The target is a phospholipid/glycerol acyltransferase domain-containing protein from Mucilaginibacter.

Target sequence: MLYPKNNALMKWVFDTYVKRLVGKTFHEFLYNEVGVDSNKSVLLVANHFSFWDGLILYILNMKLLHKKFHVMILEDTAKREGMLRYAGAFSVSKNSRDVLESLNYAAEILNQPGNLLLMFPQGKLYSNFVSRVTFEQGLLKVMQKAEGKFQLLFAATFIQYFKHKKPSVTVYLKADDKGRGYQTIDELQSAYQQHYDAAKLQQTEIDIK

Starting minibinder: SMSDIKVDKEEAYEFFIKEARKLGRDSLEKLLKVAERYKKNYEDMGFEDSASYQLYQVLVKAIKQVLKEQ

Computed backbone of the complex, before any changes:
Amino acid sequence: MLYPKNNALMKWVFDTYVKRLVGKTFHEFLYNEVGVDSNKSVLLVANHFSFWDGLILYILNMKLLHKKFHVMILEDTAKREGMLRYAGAFSVSKNSRDVLESLNYAAEILNQPGNLLLMFPQGKLYSNFVSRVTFEQGLLKVMQKAEGKFQLLFAATFIQYFKHKKPSVTVYLKADDKGRGYQTIDELQSAYQQHYDAAKLQQTEIDIK
Amino acid sequence: SMSDIKVDKEEAYEFFIKEARKLGRDSLEKLLKVAERYKKNYEDMGFEDSASYQLYQVLVKAIKQVLKEQ
């Protein structure tokens, strides 16, 4: 398992480049505000449909959430793109022992109030506009393993061009009230799905001028 | 995959030059040492096609240029 790396200068390199890259790529970067509890870590649950998803939410964290960012990525990605580890990326592999180690580390991140953990419950890339956002079991396992207090946030992200040569990104955030109260993955999926469906409807009603 | 991202090296160079000029010499020398080590490690692993390697390569060039100007 590959862990995050701590180096202030390399984090500066990553942050500097990613701010430029996201600022250049997107015509607009839009999001709503949510209350952030200073006494809790953040578990950020997001749809996964593009390369940009992690970088968008990394920038969102800089703009709004102000926590120490962490994200679980595939081990091959962590090896090839080692700069991601300075941004808080840690690895998971398909090996069942390594999966357990990664889930335990994810749960430990949630035990520290200054931390944010980004998880993509879909397990792979899907369309930005799915009917159902599928959930793999790993998210619920992390939530059940975490002993500390965390705030659960849902993010539904959409990327569209509208009339522009560059796409715009919109992130719809919702603070969830139930937190640890979810007993099954289906309950958790249904709560996220309600947010995603409302966000998707709002996204499709944007007036294209 | 992440390995499909091609870095625009000329643009990244100009950007890193601009940002590196804001750093003091001490920070530039420390950053150069780290970037050169990681660049070499990626060459030894055969990851020269990665976005990370391309950024280390451009960053090393930019820092060396700014240090030369000082």

The structures and outcomes here are all model predictions, and none has been tested experimentally.

Step 1 is Val34Phe, in the binder's second helix, where the valine rests against target Met10. After this edit, the binder is predicted to show about the same affinity as the starting design. The phenylalanine lies against target Asn7 and Leu9 instead, so it seems to trade one patch of contact for another of similar value. The starting sequence remains the working design.

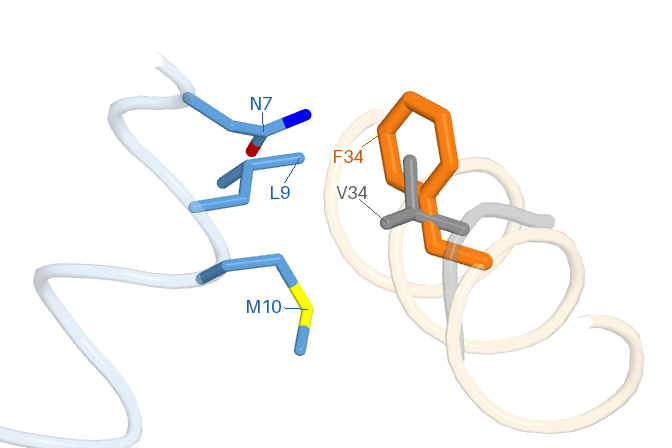
Val34Phe, with the old side chain in gray, the new one in orange, and target Asn7, Leu9 and Met10 in blue. Dashes in these pictures mark polar contacts in a single prediction; the text follows the consensus of the predictions, so the two can differ.

Step 2 is Phe15His, in the first helix, where the phenylalanine lies against target Thr16 and Arg20. The prediction is that this greatly improves binding. Histidine keeps both contacts, adds one with target Tyr17, and hydrogen bonds to Thr16 and the Tyr17 backbone. Some packing along the binder's second helix also shifts, with Ser27 now meeting target Leu9. The likely advantage is a compact ring that still covers the surface while its nitrogens engage polar groups that phenylalanine cannot. His15 is carried forward.

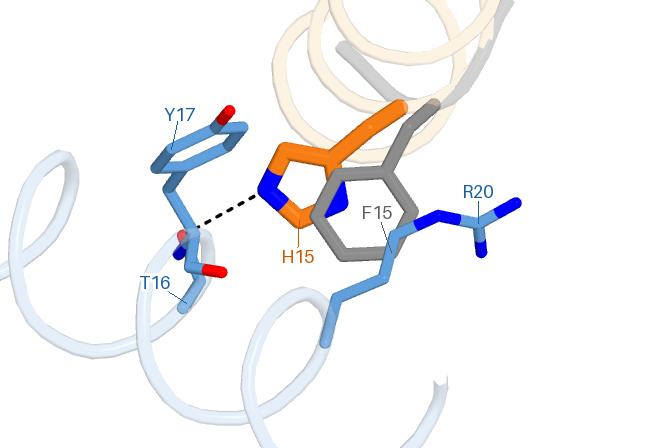
Phe15His beside target Thr16, Tyr17 and Arg20.

Step 3 is Met2Gln+Glu11Leu. Binder Met2, in the N-terminal loop, touches target Phe51, while Glu11, in the first helix, forms salt bridges with target Arg20 and Lys24. Computed binding deteriorates sharply versus the working design. Gln2 only grazes target Thr77, and Leu11 still lies against the two basic side chains but cannot pair with their charges. Losing the salt bridges is a plausible cause, though a hydrophobic contact goes at the same time and the two costs cannot be separated. Neither edit is kept.

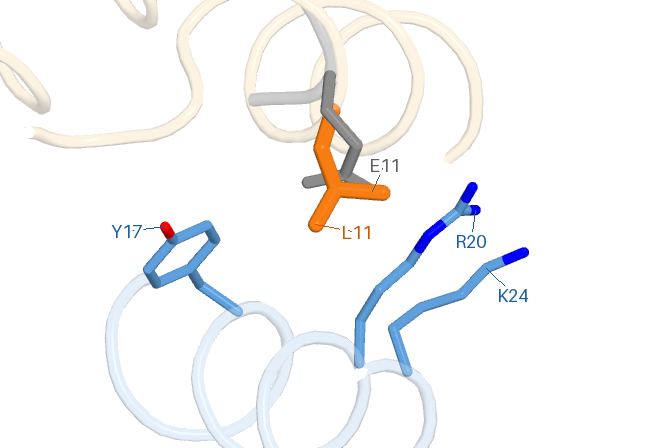
Glu11Leu with target Tyr17, Arg20 and Lys24.

Step 4 is Asp49Pro+Ala51Arg. Binder Asp49, in the loop before the third helix, makes a salt bridge with target Arg80, and Ala51, at the start of that helix, hydrogen bonds through its backbone to target Glu81. Against the target, this form is predicted to perform far worse than the working design. No reliable bound arrangement emerges, so there are no new contacts to read. Proline removes a charge and restricts the backbone, and arginine adds bulk and positive charge near target Arg80, any of which might hurt. Both edits are dropped.

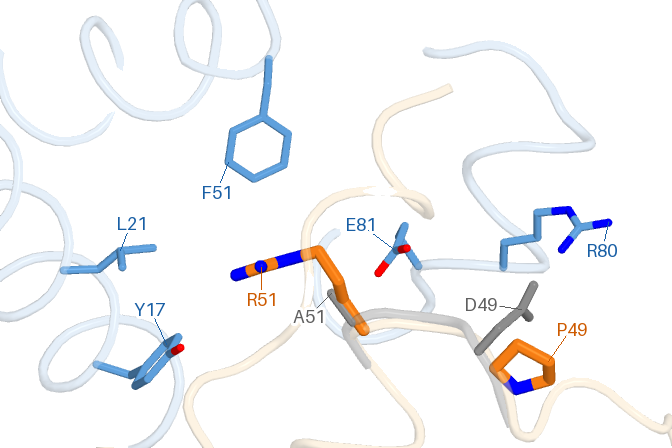
Asp49Pro+Ala51Arg with target Tyr17, Leu21, Phe51, Arg80 and Glu81.

Step 5 is His15Leu+Phe16Gly, at neighbouring positions in the first helix. The histidine hydrogen bonds to target Thr16 and Tyr17, and the phenylalanine sits against target Val13 and Tyr17. Think of this pair as a large downgrade to predicted binding. The binder cannot be placed on the target with confidence, so the explanation rests on chemistry alone: leucine has no polar side-chain atoms, while glycine gives up the ring and tends to destabilize a helix. The working design is unchanged.

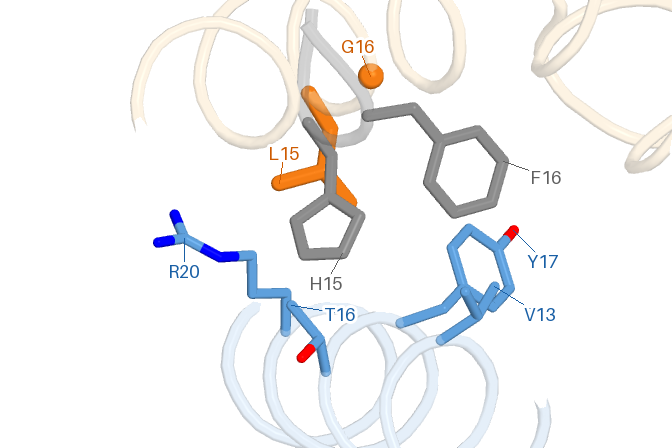
His15Leu+Phe16Gly with target Val13, Thr16, Tyr17 and Arg20.

Step 6 is Tyr42His+Ala51Val. Binder Tyr42, in the second helix, leans on target Arg80 and hydrogen bonds to the target backbone at Lys79, Arg80 and Gly82. Binder Ala51 has its backbone bond to target Glu81. For this variant, the modelled strength of binding grows substantially. His42 keeps the bonds to Arg80 and Gly82, Val51 keeps the one to Glu81, and binder Tyr56 gains one to the backbone of target Met83. A shorter ring may let this target loop settle better against the binder, but the contacts explain the size of the gain poorly, and neither edit can be credited alone. Both join the working design.

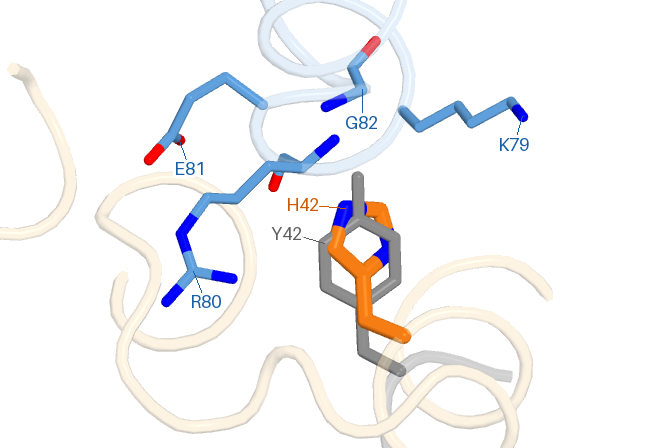
Tyr42His next to target Lys79, Arg80, Glu81 and Gly82.

Step 7 is His15Phe, which restores the starting residue where histidine bonds to target Thr16 and the Tyr17 backbone. After this edit, the binder is expected to show a large loss in affinity relative to the working design. Phenylalanine touches the same target residues, Thr16, Tyr17 and Arg20, but makes neither hydrogen bond. That points to the polar interactions as the source of histidine's advantage. His15 stays.

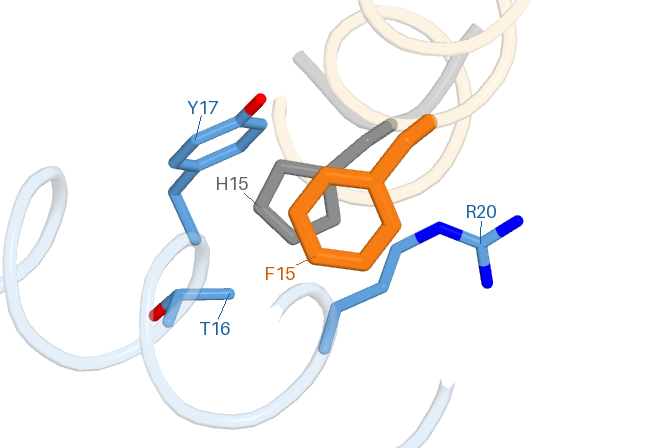
His15Phe against target Thr16, Tyr17 and Arg20.

Step 8 is Met2Ile+His42Val. In the working design, binder Met2 touches target Phe51, Glu81 and Leu84, and His42 bonds to the target backbone at Arg80 and Gly82. By the prediction, the pair impairs binding. Ile2 keeps Phe51 and Glu81 but misses Leu84, and Val42 makes no consistent contact with the target. Binder Tyr38, Ser52 and Tyr56 also lose a hydrogen bond each. Valine is probably too short and nonpolar to support this network, although the isoleucine may share the blame. Neither edit is carried forward.

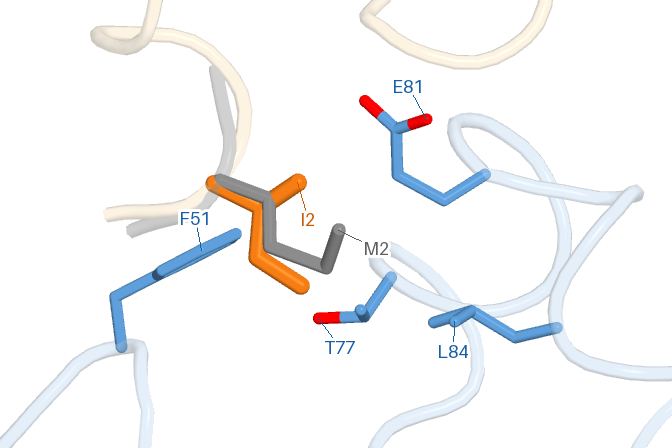
Met2Ile with target Phe51, Thr77, Glu81 and Leu84.

Step 9 is Phe47Gln, in the loop between the second and third helices, where the ring lies across target Lys79 and Arg80. Predicted binding deteriorates versus the working design. Glutamine retains only the Arg80 contact. Lysine and arginine have long hydrocarbon stems beneath their charged tips, and a broad ring may cover these better than a flexible amide does. Phe47 is retained.

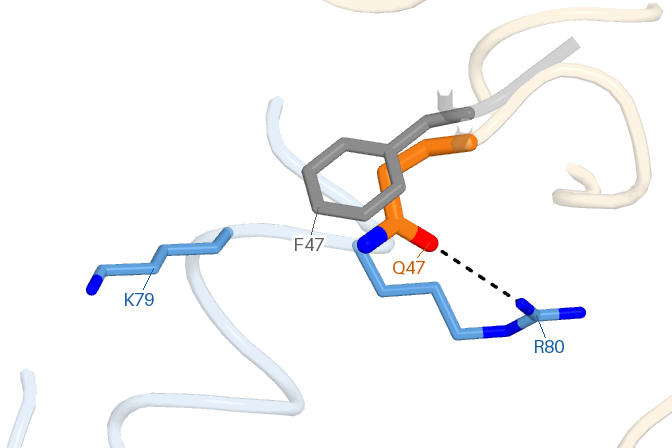
Phe47Gln beside target Lys79 and Arg80.

Step 10 is His15Leu on its own, replacing the ring that contacts target Thr16, Tyr17 and Arg20. In the model, the leucine form performs worse against the target than the working design. Leucine still reaches Thr16 and Arg20, but loses Tyr17 and both hydrogen bonds. The penalty is milder than with phenylalanine, a difference the contacts do not explain, but both results suggest that hydrophobic packing cannot replace the polar bonds here. The edit is set aside.

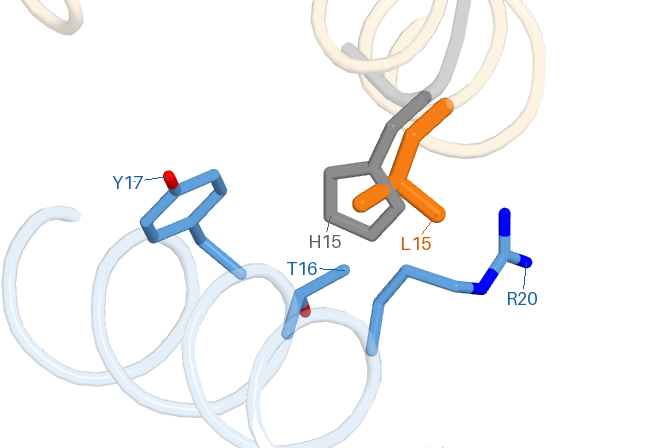
His15Leu with target Thr16, Tyr17 and Arg20.

Step 11 is His15Leu+Tyr56Phe. Along with the histidine that bonds to target Thr16 and Tyr17, this changes a third-helix tyrosine that touches target Met10 and Met83 and bonds to the Met83 backbone. The combination amounts to a downgrade in expected binding. Leu15 behaves as before, and Phe56 keeps both methionine contacts but lacks the hydroxyl for the hydrogen bond. The loss is broadly like that of His15Leu alone, so the leucine could account for it, and the value of the hydroxyl remains unclear. Neither edit is kept.

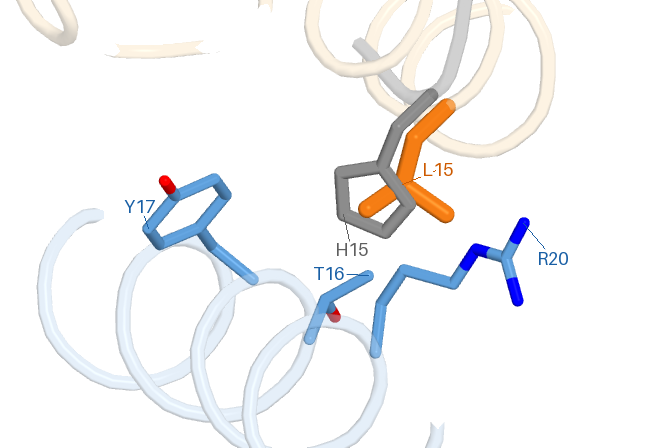
The His15Leu edit of this pair, near target Thr16, Tyr17 and Arg20.

Step 12 is Phe16Tyr, which adds a hydroxyl to the first-helix ring resting on target Val13 and Tyr17. For this variant, the computed strength of binding shrinks a great deal. Tyrosine hydrogen bonds to the Val13 backbone and touches target Val13 and Thr16, but leaves Tyr17. Binder His15 also loses its hold on Tyr17, and binder Glu19 parts from Thr16. Accommodating the hydroxyl apparently disturbs neighbours that are worth more than the new bond. Phe16 stays.

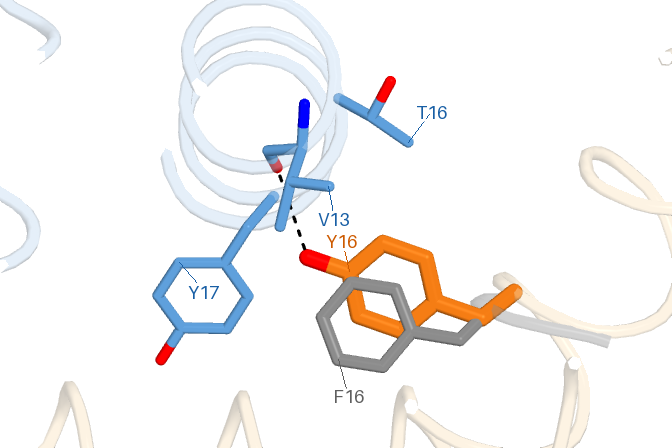
Phe16Tyr among target Val13, Thr16 and Tyr17.

Step 13 is Ala12Leu, about a helical turn before binder His15, where the alanine only brushes target Tyr17. After this edit, the binder is predicted to have much lower affinity than the working design. Leu12 now presses against Tyr17, as does binder Val51, but His15 loses its contact with that residue and both its hydrogen bonds. The small alanine probably leaves the room that histidine needs to seat itself, so the leucine is not adopted.

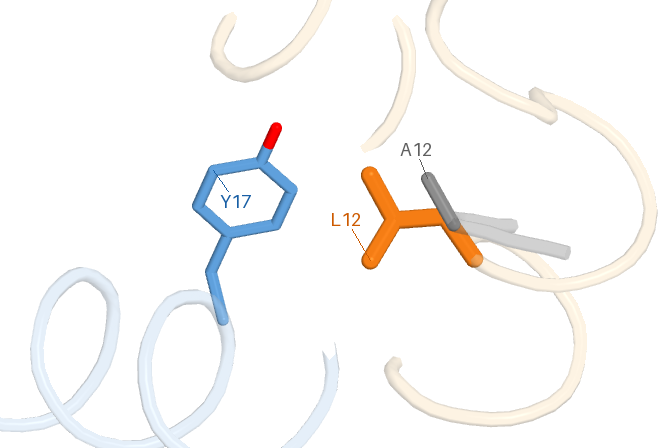
Ala12Leu next to target Tyr17.

Step 14 is Ala12Leu+Tyr56Phe. The alanine makes glancing contact with target Tyr17, while the tyrosine lies on target Met10 and Met83 and bonds to the latter's backbone. The pair is expected to impair binding severely. Phe56 keeps its packing without the hydrogen bond, and Leu12 again meets Tyr17 while binder His15 loses the same interactions as in the previous step. Since Ala12Leu alone has a similarly large cost, it is probably the main cause. The working design keeps both original residues.

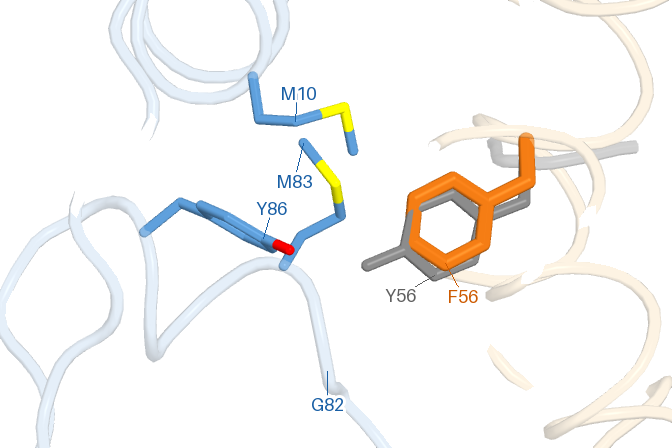
Tyr56Phe with target Met10, Gly82, Met83 and Tyr86.

Step 15 is His15Asn+Leu55Phe. Binder His15 bonds to target Thr16 and Tyr17, and Leu55, in the third helix, touches target Tyr17 and Met83. Modelled binding falls far below that of the working design, and the predicted complex is too uncertain to interpret. Asparagine can hydrogen bond but may lack histidine's reach and flat ring surface, while phenylalanine may crowd Tyr17. Either or both could be responsible, and both are discarded.

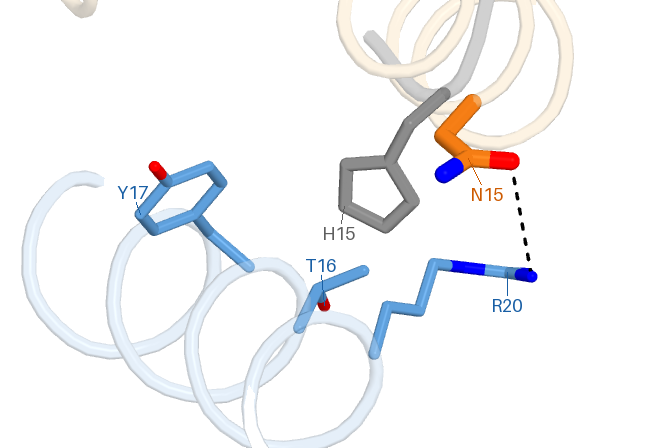
His15Asn with target Thr16, Tyr17 and Arg20.

Step 16 is Tyr38Asp, in the second helix, where the tyrosine touches target Lys5 and Tyr86 and hydrogen bonds to the lysine. Against the target, the aspartate form is predicted to perform better than the working design. Asp38 makes a salt bridge with Lys5 and a hydrogen bond to Tyr86, which it still lies against. Elsewhere, binder Asp8 gains a salt bridge with target Lys24. A carboxylate likely suits this spot because it can serve both a positive amine and a phenolic hydroxyl. Asp38 is carried forward.

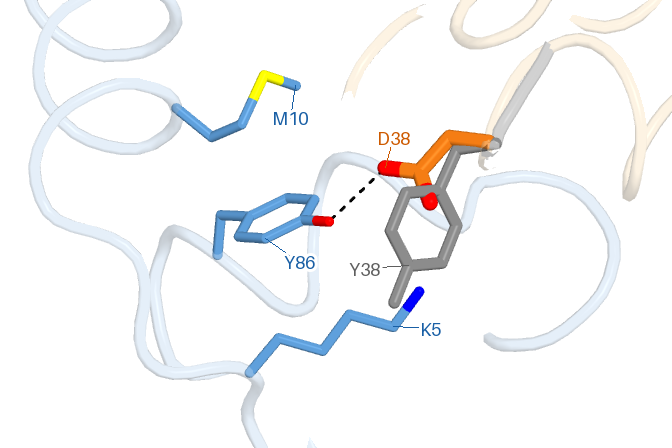
Tyr38Asp with target Lys5, Met10 and Tyr86.

Step 17 is Ser27Ala+Phe47Ala. Binder Ser27, in the second helix, touches target Leu9, and the Phe47 ring covers target Lys79 and Arg80. Think of this pair as neutral for predicted binding. Ala27 keeps Leu9, Ala47 keeps Arg80, and binder Met45 takes up contact with Lys79, while binder Asp8 loses its salt bridge and Ser50 its packing against Arg80. Given the loss with Phe47Gln, the ring looks useful but replaceable. Met45 or Ala27 may compensate, or alanine may be easier to accommodate than glutamine. The working design stays as it is.

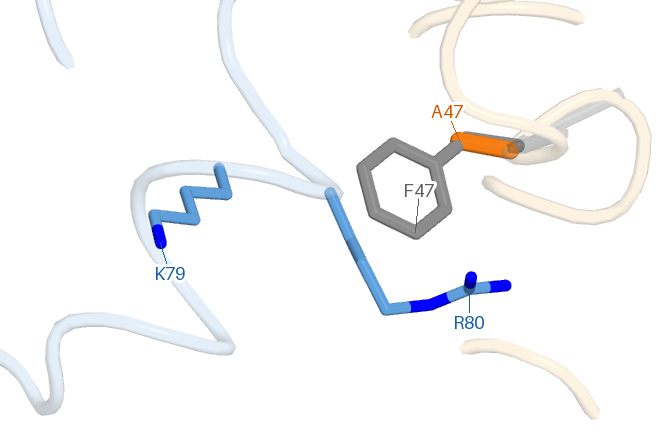
Phe47Ala beside target Lys79 and Arg80.

Step 18 is Ile5Tyr, in the N-terminal loop, where the isoleucine touches target Phe51. For this variant, the predicted strength of binding persists at about the same level. Tyrosine keeps Phe51 and reaches target Trp52. Binder Met45 also meets target Lys79, and binder Asp8 loses its salt bridge with target Lys24. These changes may offset one another, or extra contact from a loop may simply add little. The edit is not kept.

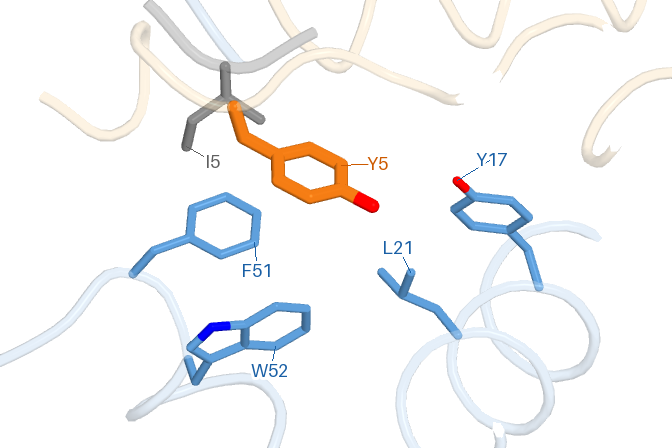
Ile5Tyr with target Tyr17, Leu21, Phe51 and Trp52.

The best design overall is the one from step 16, carrying Phe15His+Tyr38Asp+Tyr42His+Ala51Val. It is predicted to bind far better than the start, and its interface is modelled with confidence.

Final sequence: SMSDIKVDKEEAYEHFIKEARKLGRDSLEKLLKVAERDKKNHEDMGFEDSVSYQLYQVLVKAIKQVLKEQ

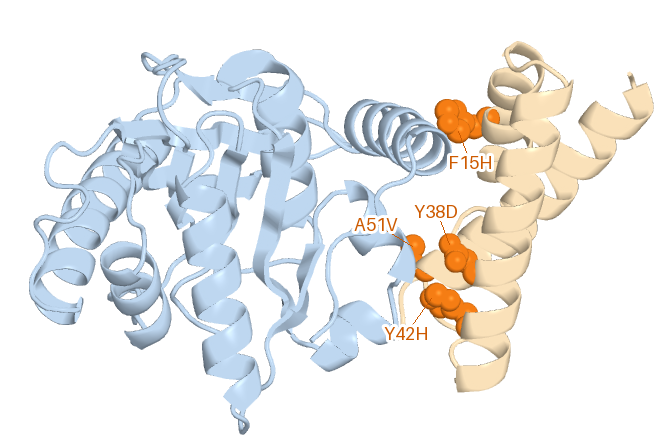
The whole final complex, with the target in pale blue, the binder in pale orange, and the side chains that differ from the start as orange spheres.

For this target, the predictions favor a close fit to the helix bearing Val13, Thr16 and Tyr17. The clearest preference is for histidine at binder position 15, where it both packs and hydrogen bonds, supported by a small alanine at 12 and a plain phenylalanine at 16. They also favor acidic side chains facing the target's basic ones. Binder Asp38 opposite target Lys5 has direct support, while the case for Glu11 opposite target Arg20 and Lys24, and for Asp49 opposite target Arg80, comes from paired edits.

Along the target's stretch from Lys79 to Met83, the favored design hydrogen bonds to the backbone through binder His42, Ser50, Ser52 and Tyr56, with His42 and Val51 supported as a pair. Binder Leu55 and Tyr56 cover target Met83. Binder positions 5 and 34 tolerate aromatic rings without a predicted gain, and 27 and 47 tolerate alanine together, although glutamine at 47 is disfavored. Above all, the predictions argue against nonpolar replacements at binder position 15, and against added bulk at 12 or 16 that gains a contact at the expense of the histidine's hydrogen bonds.